Shaping a nanobody against an MmcQ/YjbR family protein

The target was an MmcQ/YjbR family DNA-binding protein from Iodobacter, possibly a single domain of it. The site lay across strands and loops, mixing aromatic side chains with lysines and arginines. Every structure and binding outcome here was predicted by computer, and none was measured.

Target sequence: MDIEATKNYCRSLAGASEKVFAAPANIHVFYVGDKQFAWFKTSQPEQGRLSIRSAAERFLELTDQEGIKPARYMQRFHWISISDLTSKESGFIRMLIDESYQKAFSNLTKKTQKNIKPVNS

Starting nanobody: EVQLVESGGGLVQPGGSLRLSCTTSTSIFSTYIMGWYRQAPGKQRELVASIDPDGMTHYADSMKGRFTISRDNARNTVFLEMNNLTTEDTAVYYCNAEPFGGTSDDGNYWGQGTQVTVSS

This is the structural model for those sequences.
């Protein structure tokens, strides 16, 4: 999936916001409420590398795939890094982002959840 | 420049408690995994606990139930509350900042360390 298309997908999710942090962090972060669900490396090497949350039960399966690794320093929190987005099928990448978003969303307060996704009909 | 400023170490009796503090810049605190490592004389440095910017925590297995990591976002401060201390907890305790999903170019930052001594 194209990196800018991937960022646009993150941006399209309900209640999504973003912030760019300069050096030393050098990351572009996407949030739902106050919880992070995706970030992109803004510096070389590996500019555009995506890191996202993973469910504990999916972590070993996902990190066993080519181009998917435990996020450096974040393996104990079950974050994964995807170094070559362009080699991955777009539906697969959107599915992983959706899972990360839902995990972050589930960690929000019930009030914040309702503000972002009002219960309807 | 990145600075990690530790405090709260000292001498305590077995069964006692201590609270360590570590303060850093807003940018590091907002984007790095904050944590505590310790090193006893002649041993390798080992993870004690870590906390991410969202408040998710991780503890080394040996620290379960006795130590608590927490964060105060208003003061850019991470705490380690250590309870029921034993002589085996005697070590230099280091504050650490790890880049969120970093690469080979993203380094860890370390405090100077604070001594914790558990002795009668």
């Amino acid at each position: 999936m194209d990196i800018e298309a991937t960022k646009n997908y993150c941006r399209s999710l309900a209640g999504a916001s973003e912030k760019v942090f300069a050096a030393p962090a050098n990351i572009h972060v996407f949030y739902v409420g106050d919880k992070q669900f995706a970030w992109f490396k803004t510096s070389q090497p590996e500019q555009g590398r995506l890191s996202i949350r993973s469910a504990a039960e999916r972590f070993l399966e996902l990190t066993d795939q080519e181009g998917i690794k435990p996020a450096r320093y974040m393996q104990r929190f079950h974050w994964i890094s995807i170094s070559d987005l362009t080699s991955k099928e777009s539906g697969f990448i959107r599915m992983l982002i959706d899972e990360s978003y839902q995990k972050a969303f589930s960690n929000l307060t019930k009030k914040t959840q309702k503000n972002i996704k009002p219960v309807n009909s | 420049e990145v600075q990690l400023v530790e405090s709260g170490g000292g001498l305590v009796q077995p069964g006692g408690s201590l609270r360590l503090s570590c303060t850093t810049s807003t940018s590091i605190f907002s984007t790095y995994i904050m944590g505590w490592y310790r090193q006893a004389p002649g041993k390798q440095r080992e993870l004690v606990a870590s906390i991410d910017p969202d408040g998710m925590t991780h503890y080394a297995d040996s620290m379960k139930g006795r130590f608590t990591i927490s964060r105060d976002n208003a003061r850019n401060t991470v705490f380690l509350e250590m309870n029921n201390l034993t002589t085996e907890d005697t070590a230099v305790y280091y504050c650490n900042a790890e880049p969120f999903g970093g690469t080979s170019d993203d380094g860890n930052y370390w405090g100077q360390g604070t001594q914790v001594t558990v002795s009668s």

Numbering runs sequentially along each chain, with no antibody scheme. Each variant was built on, and compared with, the best design so far: the incumbent.

The first variant changed two binder residues in CDR2: Ser50 to Pro and Pro53 to Leu. Ser50 had hydrogen-bonded to target Arg76, while Pro53 grazed Gln36. The pair was predicted to impair binding. Pro50 packed on Arg76 and Phe77, and Leu53 on Gln36, but the serine's hydrogen bond was gone and CDR1 lost some packing. Moving a proline may have strained the backbone.

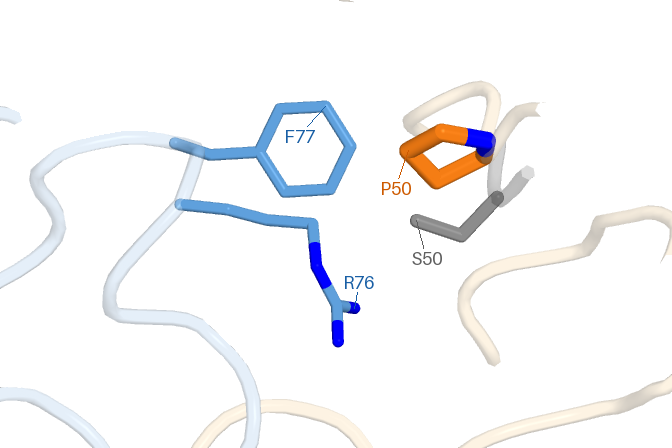
Ser50 to Pro beside target Arg76 and Phe77, with the old side chain gray, the new one orange and target residues blue. Throughout, dashed lines are the polar contacts of just the one model drawn; some don't hold up in repeat predictions, and the text doesn't count them.

Next came Asp54 to Gln and His58 to Tyr, also in CDR2. Asp54 had hydrogen-bonded with target Lys35 and Gln36 and formed a salt bridge with Arg53; His58 packed on Arg76 and Phe77. Predicted binding was impaired, and the model could not place the binder reliably. Removing an acid from this basic patch was a plausible cause, though the tyrosine might have contributed.

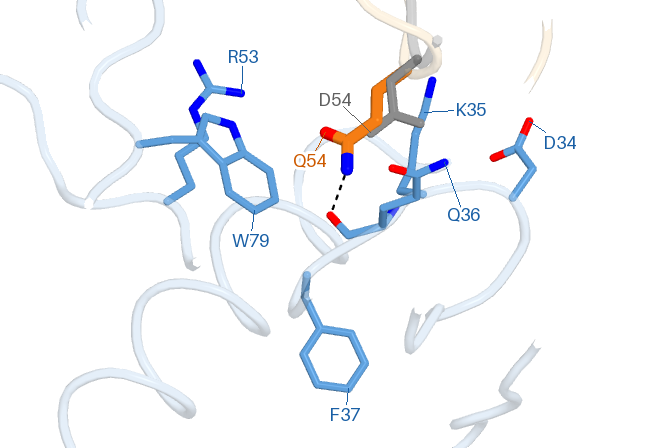
Asp54 to Gln, with target Lys35, Gln36 and Arg53.

Another variant combined Asp52 to Asn in CDR2 with Asn108 to Phe in CDR3. Asp52 had only brushed target Met74 and Phe77, while Asn108 hydrogen-bonded to Tyr73. These mutations were predicted to impair binding. Asn52 packed on Phe77 and Phe108 on Tyr73, but that hydrogen bond disappeared, as did binder Glu98's packing on Tyr73. The added packing perhaps failed to repay the lost polar interactions.

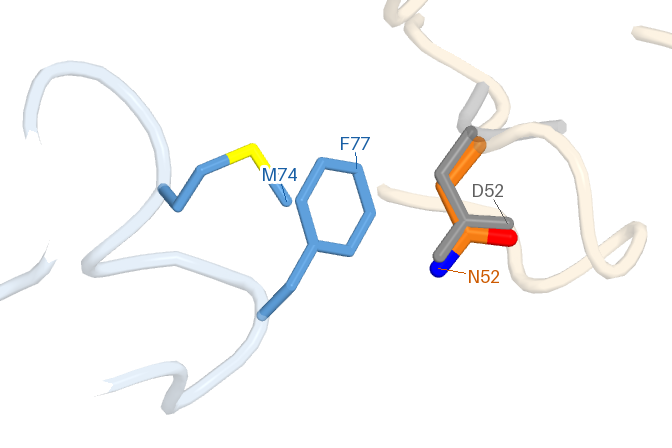
Asp52 to Asn near target Met74 and Phe77.

Asp52 to Arg was then tried alone, at that same lightly touching position. It was predicted to impair binding severely, and no dependable pose emerged. A long, positive side chain near target Arg53 would probably be repelled, suggesting that the aspartate's charge mattered despite its sparse contacts.

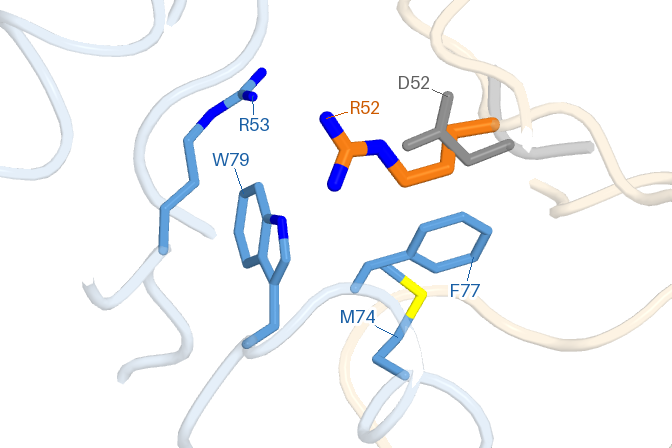
Asp52 to Arg among target Arg53, Met74, Phe77 and Trp79.

In CDR1, Ile33 to Trp replaced a residue that packed on target Tyr73, Met74 and Phe77. The model predicted impaired binding and left the binder's placement uncertain. The patch was hydrophobic, but it may have lacked room for an indole ring.

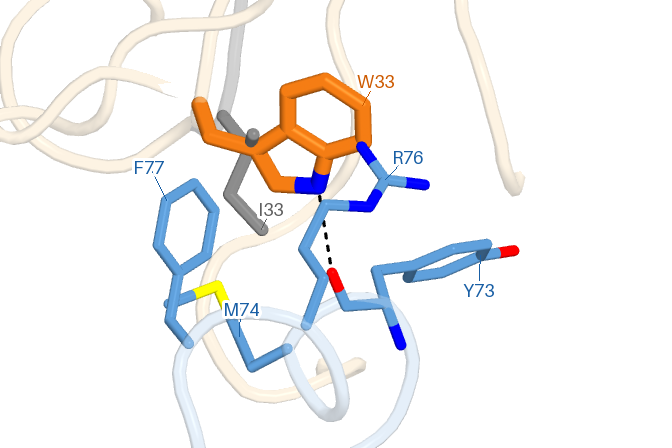
Ile33 to Trp facing target Tyr73, Met74 and Phe77.

Ile33 to Val, at the same patch, came with Ser104 to Gln in CDR3, where the serine had grazed target Arg72. Together they were predicted to improve binding, and this variant became the incumbent. Val33 kept Met74 and Phe77 but let go of Tyr73, binder Asp52 settled against Phe77, and Gln104 still only skimmed Arg72. A smaller residue at 33 may have eased the fit, although neither mutation was tested alone.

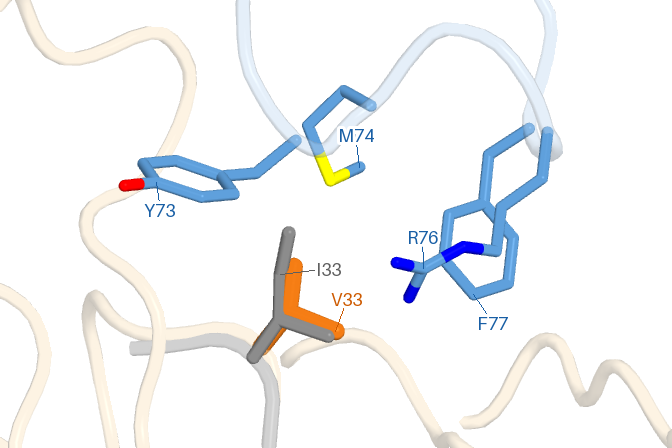
Ile33 to Val, with target Tyr73, Met74 and Phe77.

Two CDR3 mutations followed, Phe100 to Ile and Gly102 to Tyr. Phe100 had packed on target Trp39, Met74 and Trp79; Gly102 lay loosely by Trp39, Arg49 and Arg72. The combination was predicted to impair binding. Ile100 traded Trp79 for Ile27, Tyr102 made only glancing contacts, and binder Gly101 lost its backbone hydrogen bond with Arg72. The tyrosine may have added bulk without finding a place to pack.

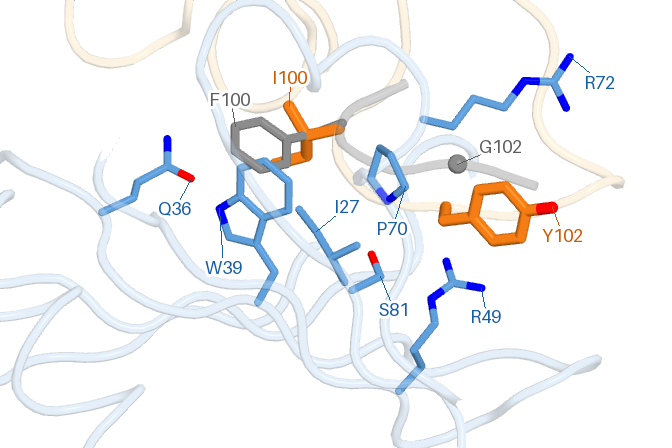
Phe100 to Ile and Gly102 to Tyr near target Ile27, Trp39, Arg49 and Arg72.

Phe100 to Ile was next paired with Met56 to Trp in CDR2, where the methionine had packed only on target Phe77. This variant was predicted to improve binding greatly and took over as incumbent. Trp56 spread across Arg53, Phe77, Lys103 and Asn107, while Ile100 held Trp39 and Met74. The salt bridge to Arg53 passed from binder Asp54 to Asp52, and Asp54 gained a backbone hydrogen bond to Asn107. An indole suits both aromatic and cationic neighbours, so Trp56 was the likelier contributor, though it was never isolated. Gly101's bond with Arg72 was lost here too, so that loss alone hardly explained the previous result.

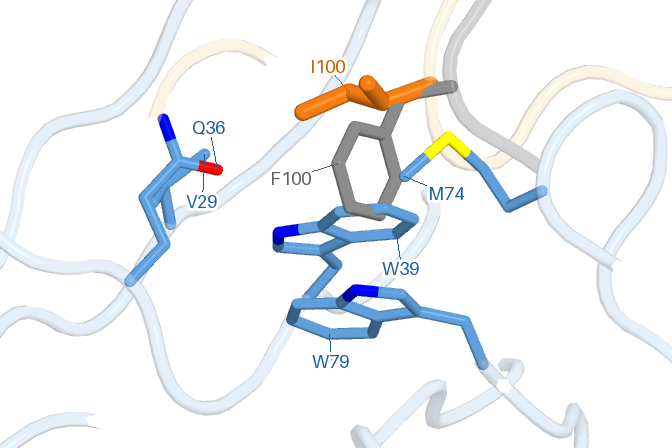
Phe100 to Ile among target Trp39, Met74 and Trp79.

Phe29 to Leu altered a CDR1 residue with no lasting target contact. Predicted binding was essentially unchanged, and the incumbent stayed. Leucine made no steady contact either, consistent with a position outside the interface.

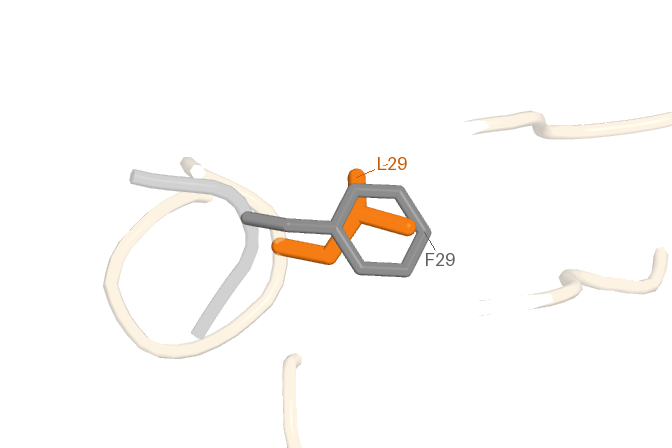
Phe29 to Leu, with no target residue near enough to draw.

Then came Pro53 to Arg with Asp54 to Gln. The binder's proline had brushed target Gln36, and its aspartate hydrogen-bonded with Lys35, Gln36 and Asn107. The prediction was for sharply impaired binding, with no trustworthy pose. Adding a positive charge while removing a negative one probably sat badly beside the target's Lys35 and Arg53.

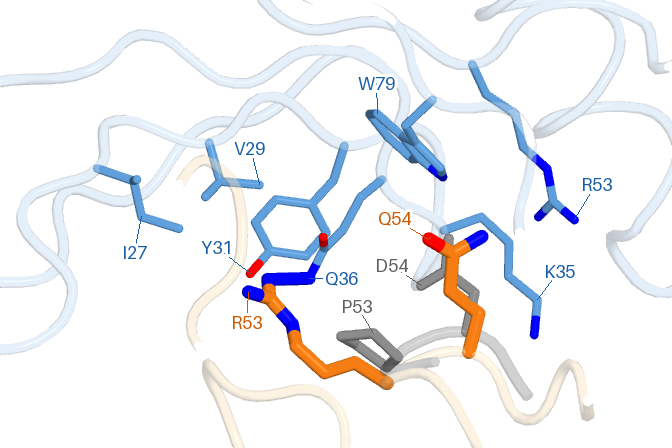
Pro53 to Arg and Asp54 to Gln near target Lys35, Gln36 and Arg53.

Pro53 to Ala was combined with Asp106 to Asn in CDR3. The proline had lain lightly against target Gln36, and Asp106 made a backbone hydrogen bond to Tyr73. This pair was predicted to impair binding. Ala53 still grazed Gln36, Asn106 lost the bond, and binder Thr103 slipped off Pro45 and Glu46. Either a looser CDR2 or the missing charge might have been responsible.

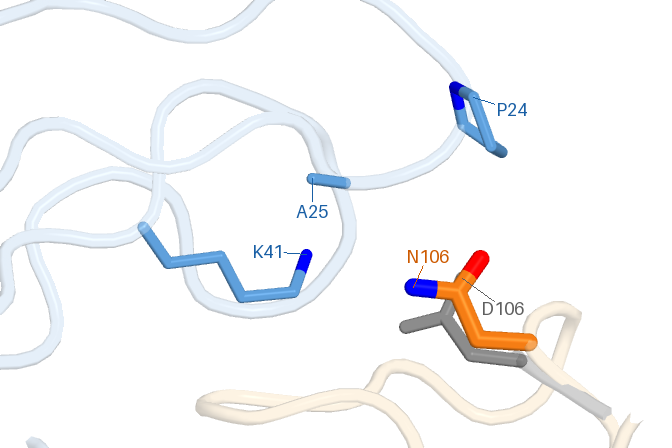
Asp106 to Asn, with target Pro24, Ala25 and Lys41.

Back in CDR1, Thr31 to Leu changed a residue packed on target Phe21, Ala25 and Ile27. On its own, it was predicted to improve binding, giving a new incumbent. Leu31 packed only on Phe21, but binder Ile28 joined it there and Ile100 reached Ile27. A nonpolar, aliphatic side chain probably suited this greasy patch better than threonine's hydroxyl. Thr103 again left Pro45 and Glu46, so those contacts seemed dispensable.

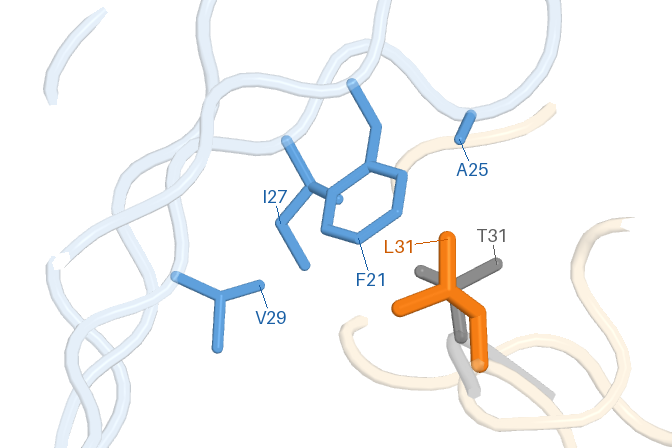
Thr31 to Leu beside target Phe21, Ala25 and Ile27.

Leu31 to Pro and Ser50 to Tyr then replaced the leucine on target Phe21 and a serine that by now only skimmed Arg76 and Phe77. They were predicted to impair binding heavily. Pro31 packed on Phe21 and Ala25, and Tyr50 on Arg76 and Phe77, yet other binder contacts fell away: Ile28 with Phe21, Ser30 with Gln36, and framework Leu47 with Arg76. Proline may have distorted CDR1, or tyrosine crowded its neighbours.

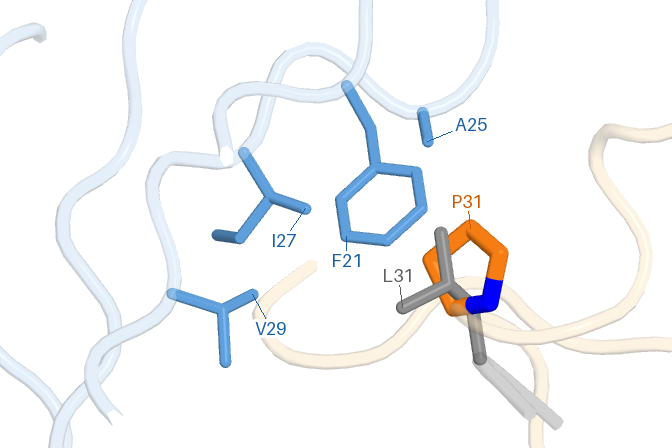
Leu31 to Pro, with target Phe21, Ala25 and Ile27.

Ser50 to Pro returned alongside Glu98 to Asp in CDR3. The serine had grazed target Arg76 and Phe77; Glu98 packed on Tyr73 and formed a salt bridge with Arg76. Binding was predicted to be impaired. Pro50 packed on Phe77, and Asp98 kept Tyr73 but lost the salt bridge, probably because it was too short. The proline could also have carried a cost.

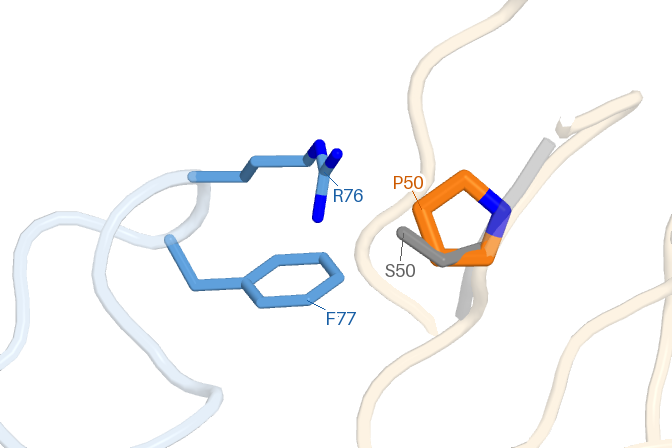
Ser50 to Pro facing target Arg76 and Phe77.

Gly102 to Asn and Gly107 to Leu changed CDR3 glycines that had brushed the target, the former at Arg49 and Arg72, the latter at Tyr73. Predicted binding stayed about level, and the incumbent was kept. Asn102 packed on Ile27, Trp39 and Lys41 and hydrogen-bonded with Trp39, Arg49 and Ser51, while Leu107 found no steady partner. The richer contacts did not explain the flat result.

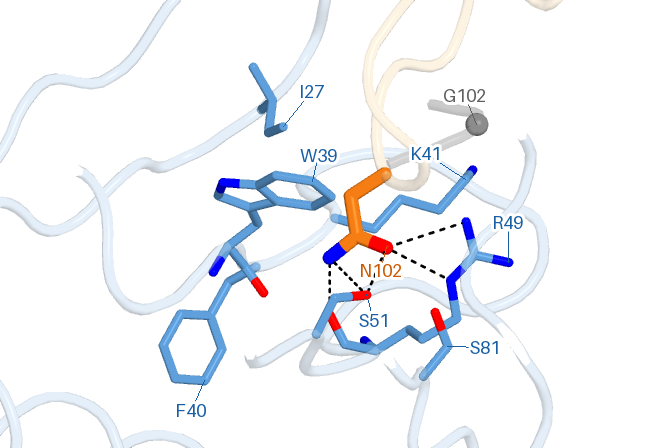
Gly102 to Asn near target Trp39, Lys41, Arg49 and Ser51, with the old binder overlaid on the new pose.

The best design overall therefore carried Thr31 to Leu, Ile33 to Val, Met56 to Trp, Phe100 to Ile and Ser104 to Gln. It was predicted to bind far better than the starting nanobody, with a confidently modelled interface.

Final sequence: EVQLVESGGGLVQPGGSLRLSCTTSTSIFSLYVMGWYRQAPGKQRELVASIDPDGWTHYADSMKGRFTISRDNARNTVFLEMNNLTTEDTAVYYCNAEPIGGTQDDGNYWGQGTQVTVSS

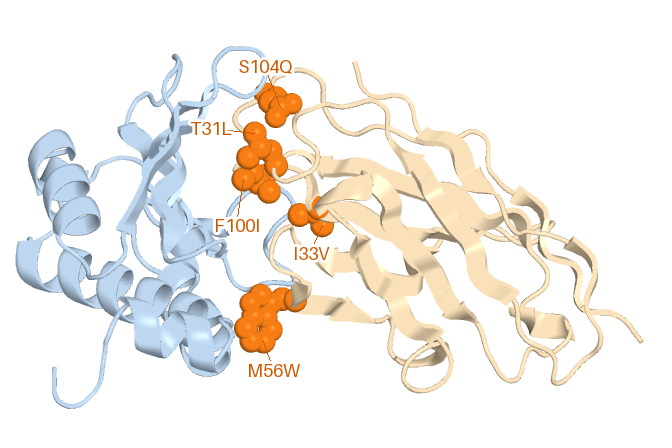
The final complex, with the target pale blue, the binder pale orange and side chains that differ from the start as orange spheres.

For this target, the predictions favored a closely fitted hydrophobic surface supported by acids. On the binder, that meant leucine at 31 against target Phe21, a compact aliphatic residue at 33 against Met74 and Phe77, and a broad aromatic at 56 spanning Arg53, Phe77, Lys103 and Asn107. Isoleucine at 100 was compatible with Ile27, Trp39 and Met74. The favored acids were Asp52 for target Arg53, Asp54 beside Lys35 and Gln36, and Glu98 with the reach for Arg76.

The predictions argued against arginine at binder position 52 and tryptophan at 33. Less certainly, since the mutations came in pairs, they discouraged replacing Ser50, Pro53 or Asp54, shortening Glu98, or putting proline at 31. Extra contacts alone were no assurance of better predicted binding.